The starting design is an 81-residue minibinder for an anti-sigma factor antagonist from Clostridia.

Target: MQQAKALQDRVTVVLAGELDHYTASQIRAQLDEILQDPTLNHLVLDMGNLTFMDSSGIGVLLGRLRILQMRGGSLSVKNMQPPIAKLFRLTGMHRVITVLDEFKGGQSE

Starting binder: SNSENIEGMSPEEKEELIKTKKEIREAIVLLLKMMAKNLKIVIKIIEKGEASDPKEKERIESILEDNRDVGEHVIMLAKQL

Here is the predicted structure of the unmutated complex.
Amino acid sequence: MQQAKALQDRVTVVLAGELDHYTASQIRAQLDEILQDPTLNHLVLDMGNLTFMDSSGIGVLLGRLRILQMRGGSLSVKNMQPPIAKLFRLTGMHRVITVLDEFKGGQSE
Amino acid sequence: SNSENIEGMSPEEKEELIKTKKEIREAIVLLLKMMAKNLKIVIKIIEKGEASDPKEKERIESILEDNRDVGEHVIMLAKQL
Repeated sequence: MQQAKALQDRVTVVLAGELDHYTASQIRAQLDEILQDPTLNHLVLDMGNLTFMDSSGIGVLLGRLRILQMRGGSLSVKNMQPPIAKLFRLTGMHRVITVLDEFKGGQSE
Repeated sequence: SNSENIEGMSPEEKEELIKTKKEIREAIVLLLKMMAKNLKIVIKIIEKGEASDPKEKERIESILEDNRDVGEHVIMLAKQL
């Protein structure tokens, strides 16, 4: 059971549209429902279809990071559009959330 | 943290450390400004008498929970100064 857990303990979720004060509670609730499975240790957010994110998004991501860190797991992001990637860097999120790229796959698979 | 005081740092390494600490200070300020803006939104909802609307109540709670998590990130960043 524990060995099979590594293949089943990661989930990728596609975020689309906008993540702001009006959508944050819905997106938070959707992510929290996925994370109700306590065996999920790693969450990957595919942000390629996310066109806007503000401070509510920073909070949503940090809250989910907290949940995953309490399990000894991780939160990662990929495919950020340039304005969101800049916000990520400016707020220091890259220091606690792994930013994946096309060729950084040695340990993530 | 305490590794910033290692005497063996090259001039380039010292310059990069200074740049990194400046970026951290700027991130903290930006995050604090975001938290203040979030609080202003909550204040407006309450002042308009809209806090009893279930949708606005959920929005207030979400904003305040976000600020707590952002504040914890600020604390983590501050420990790196």

Two binder helices lie against the target. On helix 1, A27, L30 and L31 gather around target T91, M34 and N38 meet target S55, and I41 rests on target H21. Helix 2 crosses the target helix bearing I58, G59, L62 and G63, with salt bridges from binder E65 and D66 to target R28 and from binder E72 to target R66. All structures and outcomes here are computed, not measured.

## Mutant 1: A27V and E65I

Together, A27V and E65I are expected to weaken the complex greatly. Binder A27 sits against target T91, and binder E65 pairs with target R28. The mutant has no reliable placement, so crowding by valine and loss of the charge are both possible causes.

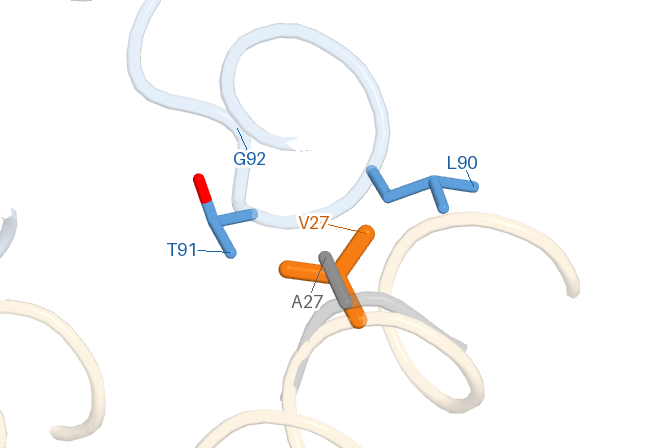
A27V beside target L90, T91 and G92. Only one of the repeated predictions is pictured each time, with dashes for its possible hydrogen bonds; a bond that most other predictions lack is treated as absent in the text.

## Mutant 2: E65S

With E65S introduced on helix 2, predicted affinity falls. Glutamate lies along target R28 and forms a salt bridge with it, whereas the short, neutral serine hardly reaches it.

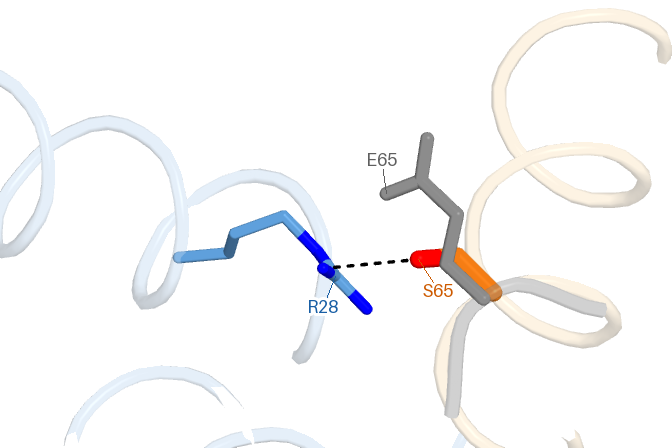
E65S with target R28.

## Mutant 3: E65H

In the modelled complex, the E65H mutant binds about as favorably as the running best, still the starting design. Histidine keeps no lasting contact and binder R59 leaves target Y22, but binder D69 gains a salt bridge to target R66. That may offset the lost pairing with target R28.

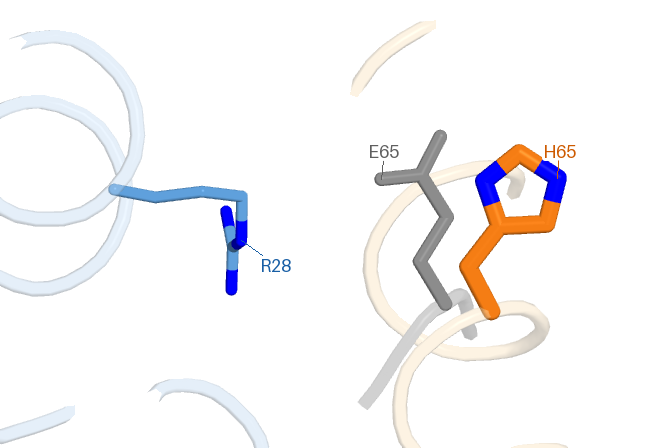
E65H with target R28.

## Mutant 4: V70G

When V70G is applied, predicted binding weakens sharply. Valine on helix 2 rests against target I58, and the mutant finds no dependable pose. Glycine removes a nonpolar contact and tends to loosen helices, and either could matter.

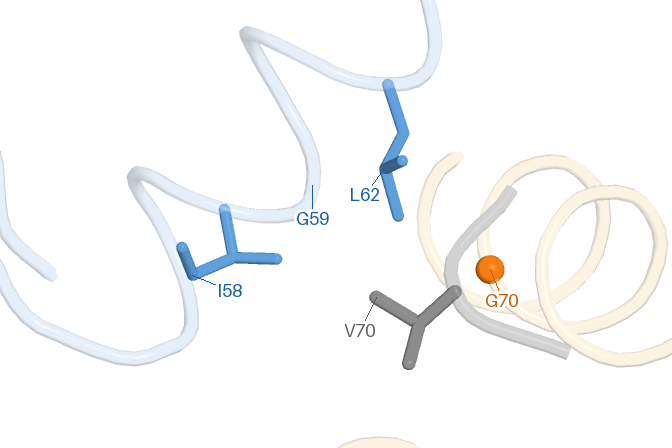
V70G near target I58, G59 and L62.

## Mutant 5: H73F

H73F is expected to strengthen the complex greatly, and this mutant becomes the running best. Histidine on helix 2 touches target L62 and V96 and hydrogen-bonds to the backbone of target T91. Phenylalanine gives up that bond but adds target G92 and M93, while binder M34 gains target I58. A nonpolar ring seems to suit this largely hydrophobic patch.

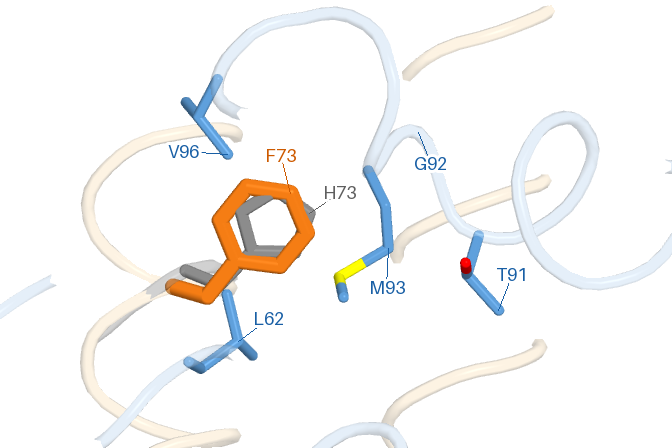
H73F among target L62, T91, G92, M93 and V96.

## Mutant 6: S62E and M76Y

With S62E and M76Y introduced on helix 2, computed affinity falls. Serine hydrogen-bonds to target R28, whereas glutamate only leans on it and bonds to target S25 instead. Tyrosine keeps methionine's contact with target V96. Neither replacement can be blamed alone.

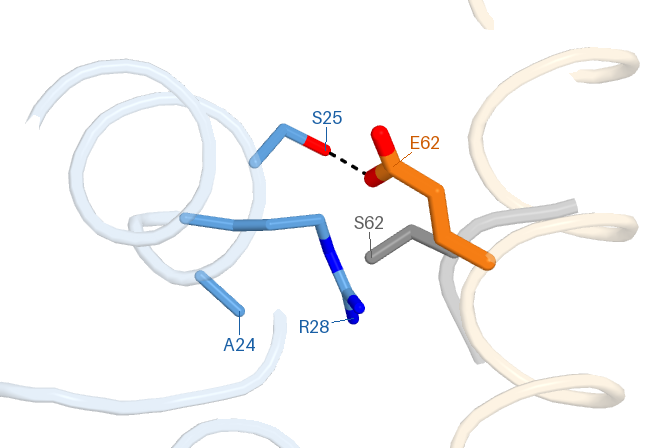
S62E near target A24, S25 and R28.

## Mutant 7: R59K

The R59K mutant is modelled to bind far less favorably than the running best. Arginine on helix 2 hydrogen-bonds to target H21 and lies against target Y22, but lysine holds neither. Since the charge is retained, arginine's reach and flat guanidinium group probably matter.

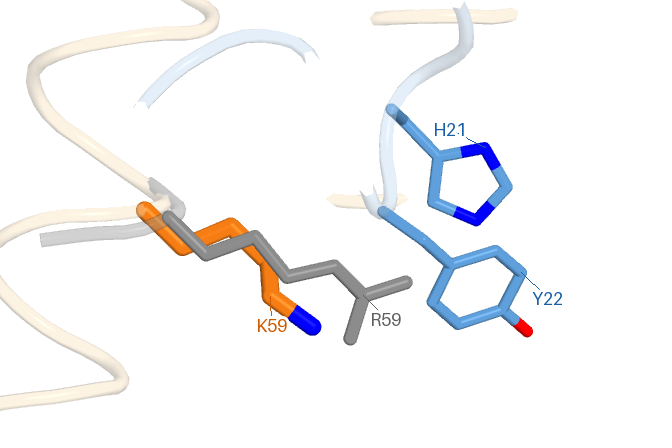
R59K beside target H21 and Y22.

## Mutant 8: I41E

When I41E is applied, binding is predicted to weaken greatly. Glutamate loses isoleucine's contact with target H21, and binder D69 comes away from target G63. The histidine ring appears to prefer a nonpolar neighbor here.

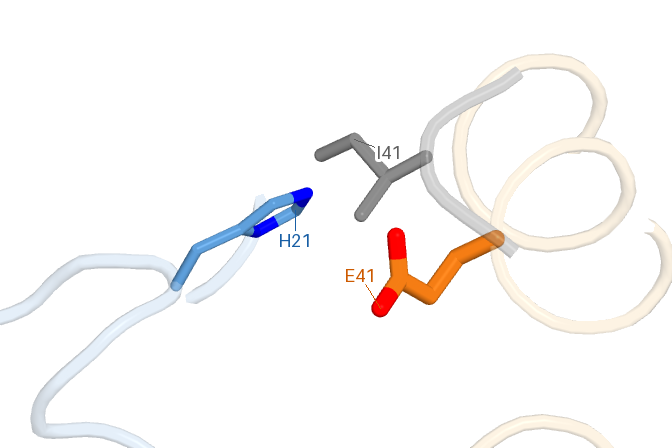
I41E with target H21.

## Mutant 9: A27K and S62I

A27K with S62I is expected to weaken the complex severely, and no trustworthy pose emerges. Lysine puts bulk and charge where alanine meets target T91, while isoleucine cannot make serine's hydrogen bond to target R28. Either could be responsible.

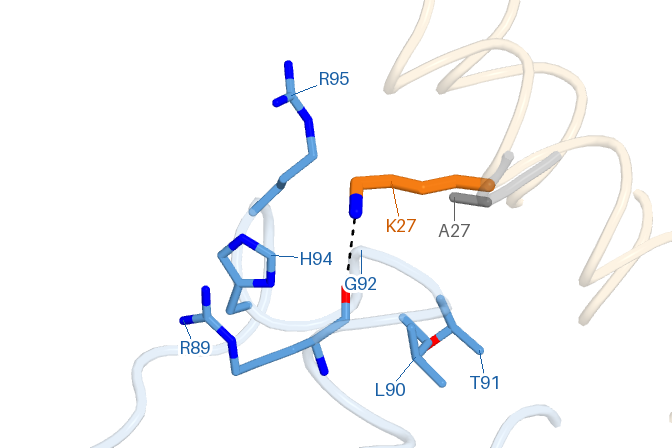
A27K near target L90, T91, G92 and R95.

## Mutant 10: M34R

With M34R introduced on helix 1, predicted affinity falls steeply. Methionine nestles against target S55 and I58, where a charged group would probably be costly to bury. The mutant's own placement is uncertain.

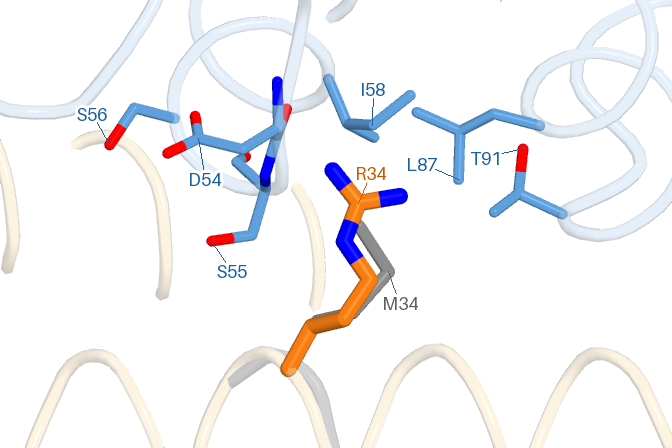
M34R laid onto the earlier design's pose, near target S55, I58 and L87.

## Mutant 11: T20Q and L31Y

The mutant carrying T20Q and L31Y is computed to bind far less favorably than the running best. On helix 1, T20 only grazes target R95, while L31 sits against target T91. Crowding by tyrosine is plausible, but there is no reliable pose and the two effects cannot be separated.

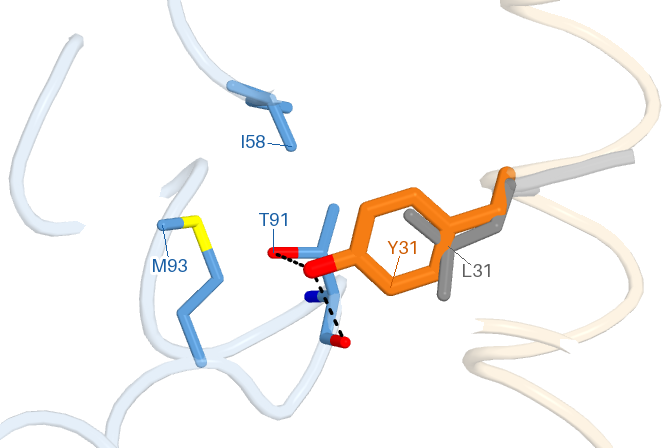
L31Y among target I58, T91 and M93.

## Mutant 12: I41V and D69Y

When I41V and D69Y are applied, predicted binding strengthens, and both join H73F in the running best. Valine preserves the contact with target H21. Aspartate touches target G63 and pairs with target R66, whereas tyrosine spreads across target G59, L62 and G63, where the glycines probably leave room for a ring.

Binder N38, S62 and N67 gain hydrogen bonds to target D54, S25 and S55 respectively, though binder E23 loses a salt bridge to target R95. The credit belongs to the pair.

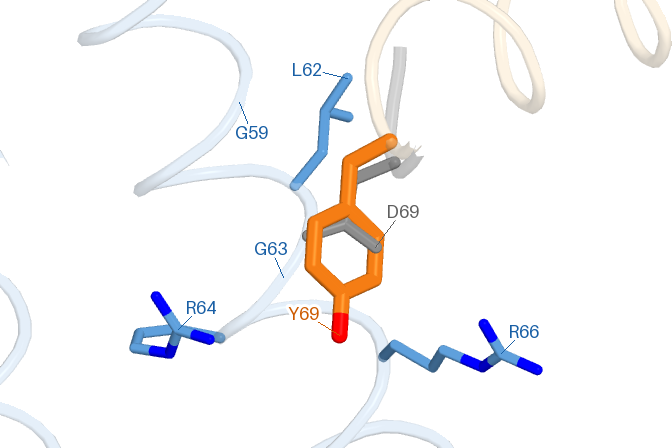
D69Y near target G59, L62, G63 and R66.

## Mutant 13: E26I

E26I is expected to weaken the complex. Either side chain at this helix 1 position only brushes target L90, so the effect seems indirect. Binder L31 loses target I58, and binder M34 loses both target D54 and its backbone hydrogen bond to target S55.

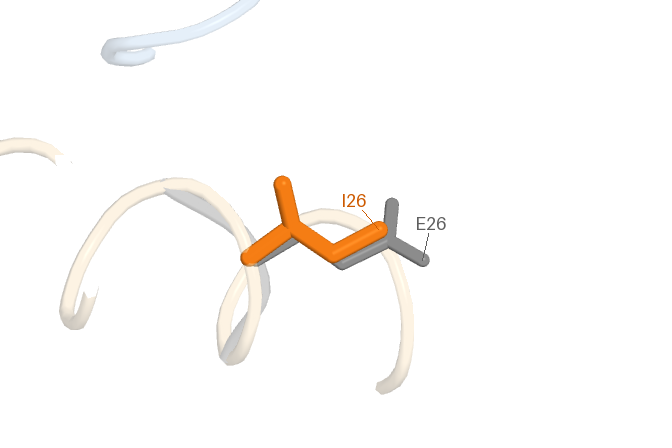
E26I, with no target residue close enough to draw.

## Mutant 14: E58Y

With E58Y introduced on helix 2, modelled affinity falls. Glutamate skims target S25, and tyrosine finds no stable partner. The cost may lie elsewhere, as binder N38 loses hydrogen bonds to target D54 and S56, and binder R59 leaves target H21.

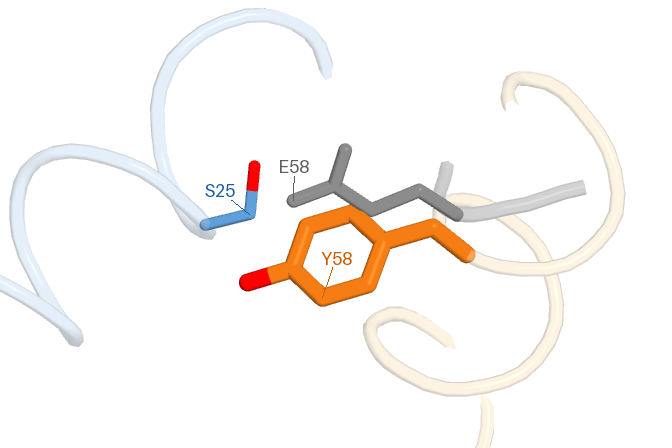
E58Y with target S25.

## Mutant 15: N67Q

In the modelled complex, the N67Q mutant binds more favorably than the running best and takes its place. Asparagine on helix 2 hydrogen-bonds to target S55, while the longer glutamine reaches both target S55 and S56. This apparently outweighs losing binder R59's contact with target H21 and binder S62's bond to target S25.

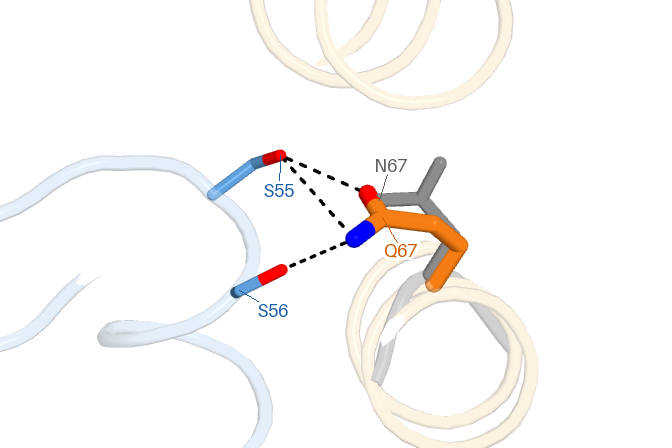
N67Q beside target S55 and S56.

## Mutant 16: E58Y on the Q67 background

When E58Y is applied to the new running best, predicted binding stays about the same, and the replacement is not kept. Tyrosine now settles on target S25, which glutamate only skims. Binder Q67 gains packing against target S55, while binder L31 and D66 lose target I58 and G59 respectively, perhaps an even trade.

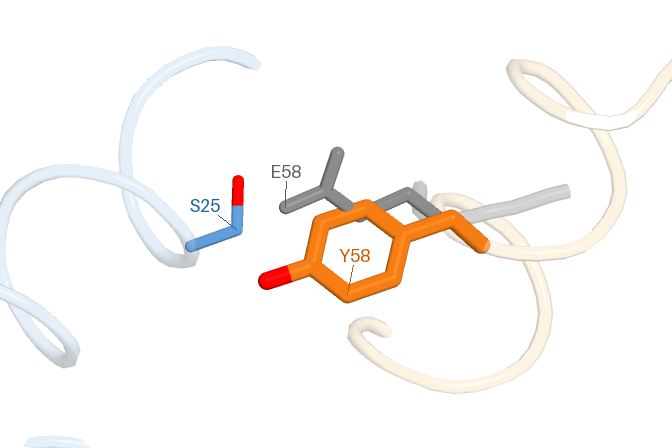
E58Y beside target S25.

## Mutant 17: M34I

M34I is expected to weaken the complex greatly. Methionine contacts target D54, S55, I58 and L87, and its backbone hydrogen-bonds to target S55. Isoleucine retains only the packing against that serine. Binder N38 also leans on the serine but loses its bonds to target D54 and S56, and binder L31 loses target I58. Length and flexibility seem to matter beyond hydrophobicity.

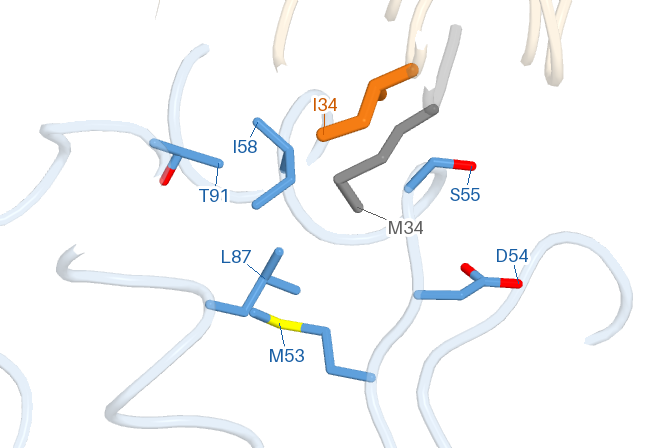
M34I among target D54, S55, I58 and L87.

## Mutant 18: D66N and F73H

With D66N and F73H introduced, predicted affinity holds roughly steady, and the running best stands. Asparagine trades aspartate's salt bridge with target R28 for a hydrogen bond to the backbone of target V60. Histidine keeps target L62 and M93, loses target G92 and V96, and bonds to the backbone of target T91.

Binder Q80 gains a hydrogen bond to target R95, while binder L31, N38 and S62 lose contacts with target I58, H21 and R28 respectively. The new bonds may compensate for removing phenylalanine, or it may matter less in this background.

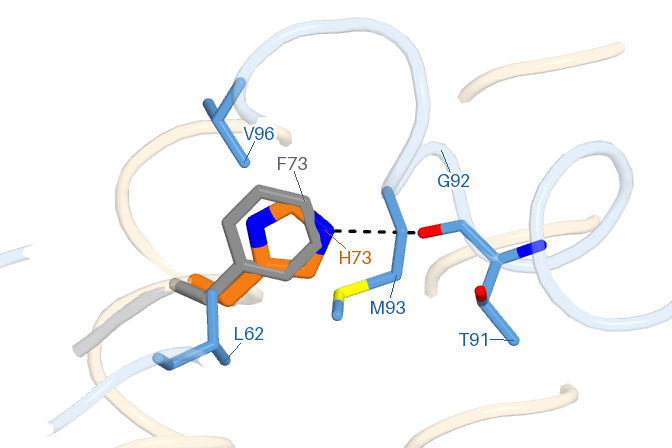
F73H among target L62, T91, G92, M93 and V96.

## The resulting design and what the target favors

The overall best is mutant 15, carrying I41V, N67Q, D69Y and H73F. It is predicted to bind far better than the start, with a confidently modelled interface.

Final binder: SNSENIEGMSPEEKEELIKTKKEIREAIVLLLKMMAKNLKVVIKIIEKGEASDPKEKERIESILEDQRYVGEFVIMLAKQL

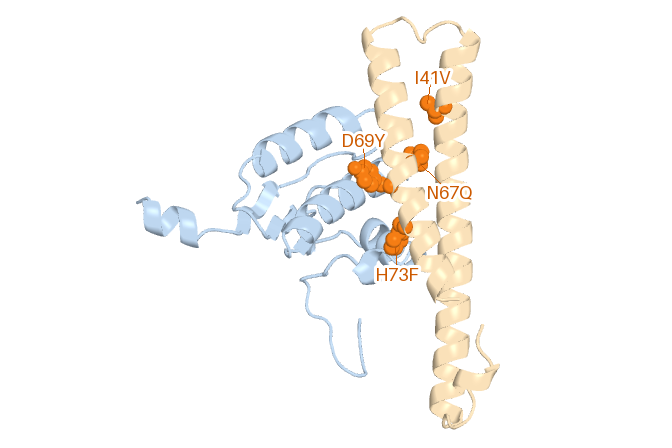
The whole final complex, with the target pale blue, the binder pale orange and the replaced side chains as orange spheres.

The predictions favor nonpolar contacts flanked by well-placed hydrogen bonds. On binder helix 2, they favor V70 against target I58 and phenylalanine at 73 against target L62, M93 and V96, although histidine is tolerated there alongside D66N. Binder Y69 covers target G59 and G63, with its benefit seen only together with I41V. On helix 1, position 34 does best with flexible methionine, and position 41 with a branched nonpolar residue against target H21. Among polar positions, the predictions favor glutamine at binder 67 for target S55 and S56, and arginine at binder 59 for target Y22. Binder N38's hydrogen bonds to target D54, S55 and S56 also look worth preserving.

In the binder, the predictions disfavor arginine or isoleucine at 34, glutamate at 41, lysine at 59, serine at 65 and glycine at 70. Larger residues at 27 and 31 and replacements of S62 are suspect, though only from paired changes. Even peripheral positions need care, since isoleucine at 26 and, in one background, tyrosine at 58 lower predicted affinity while making little or no contact with the target.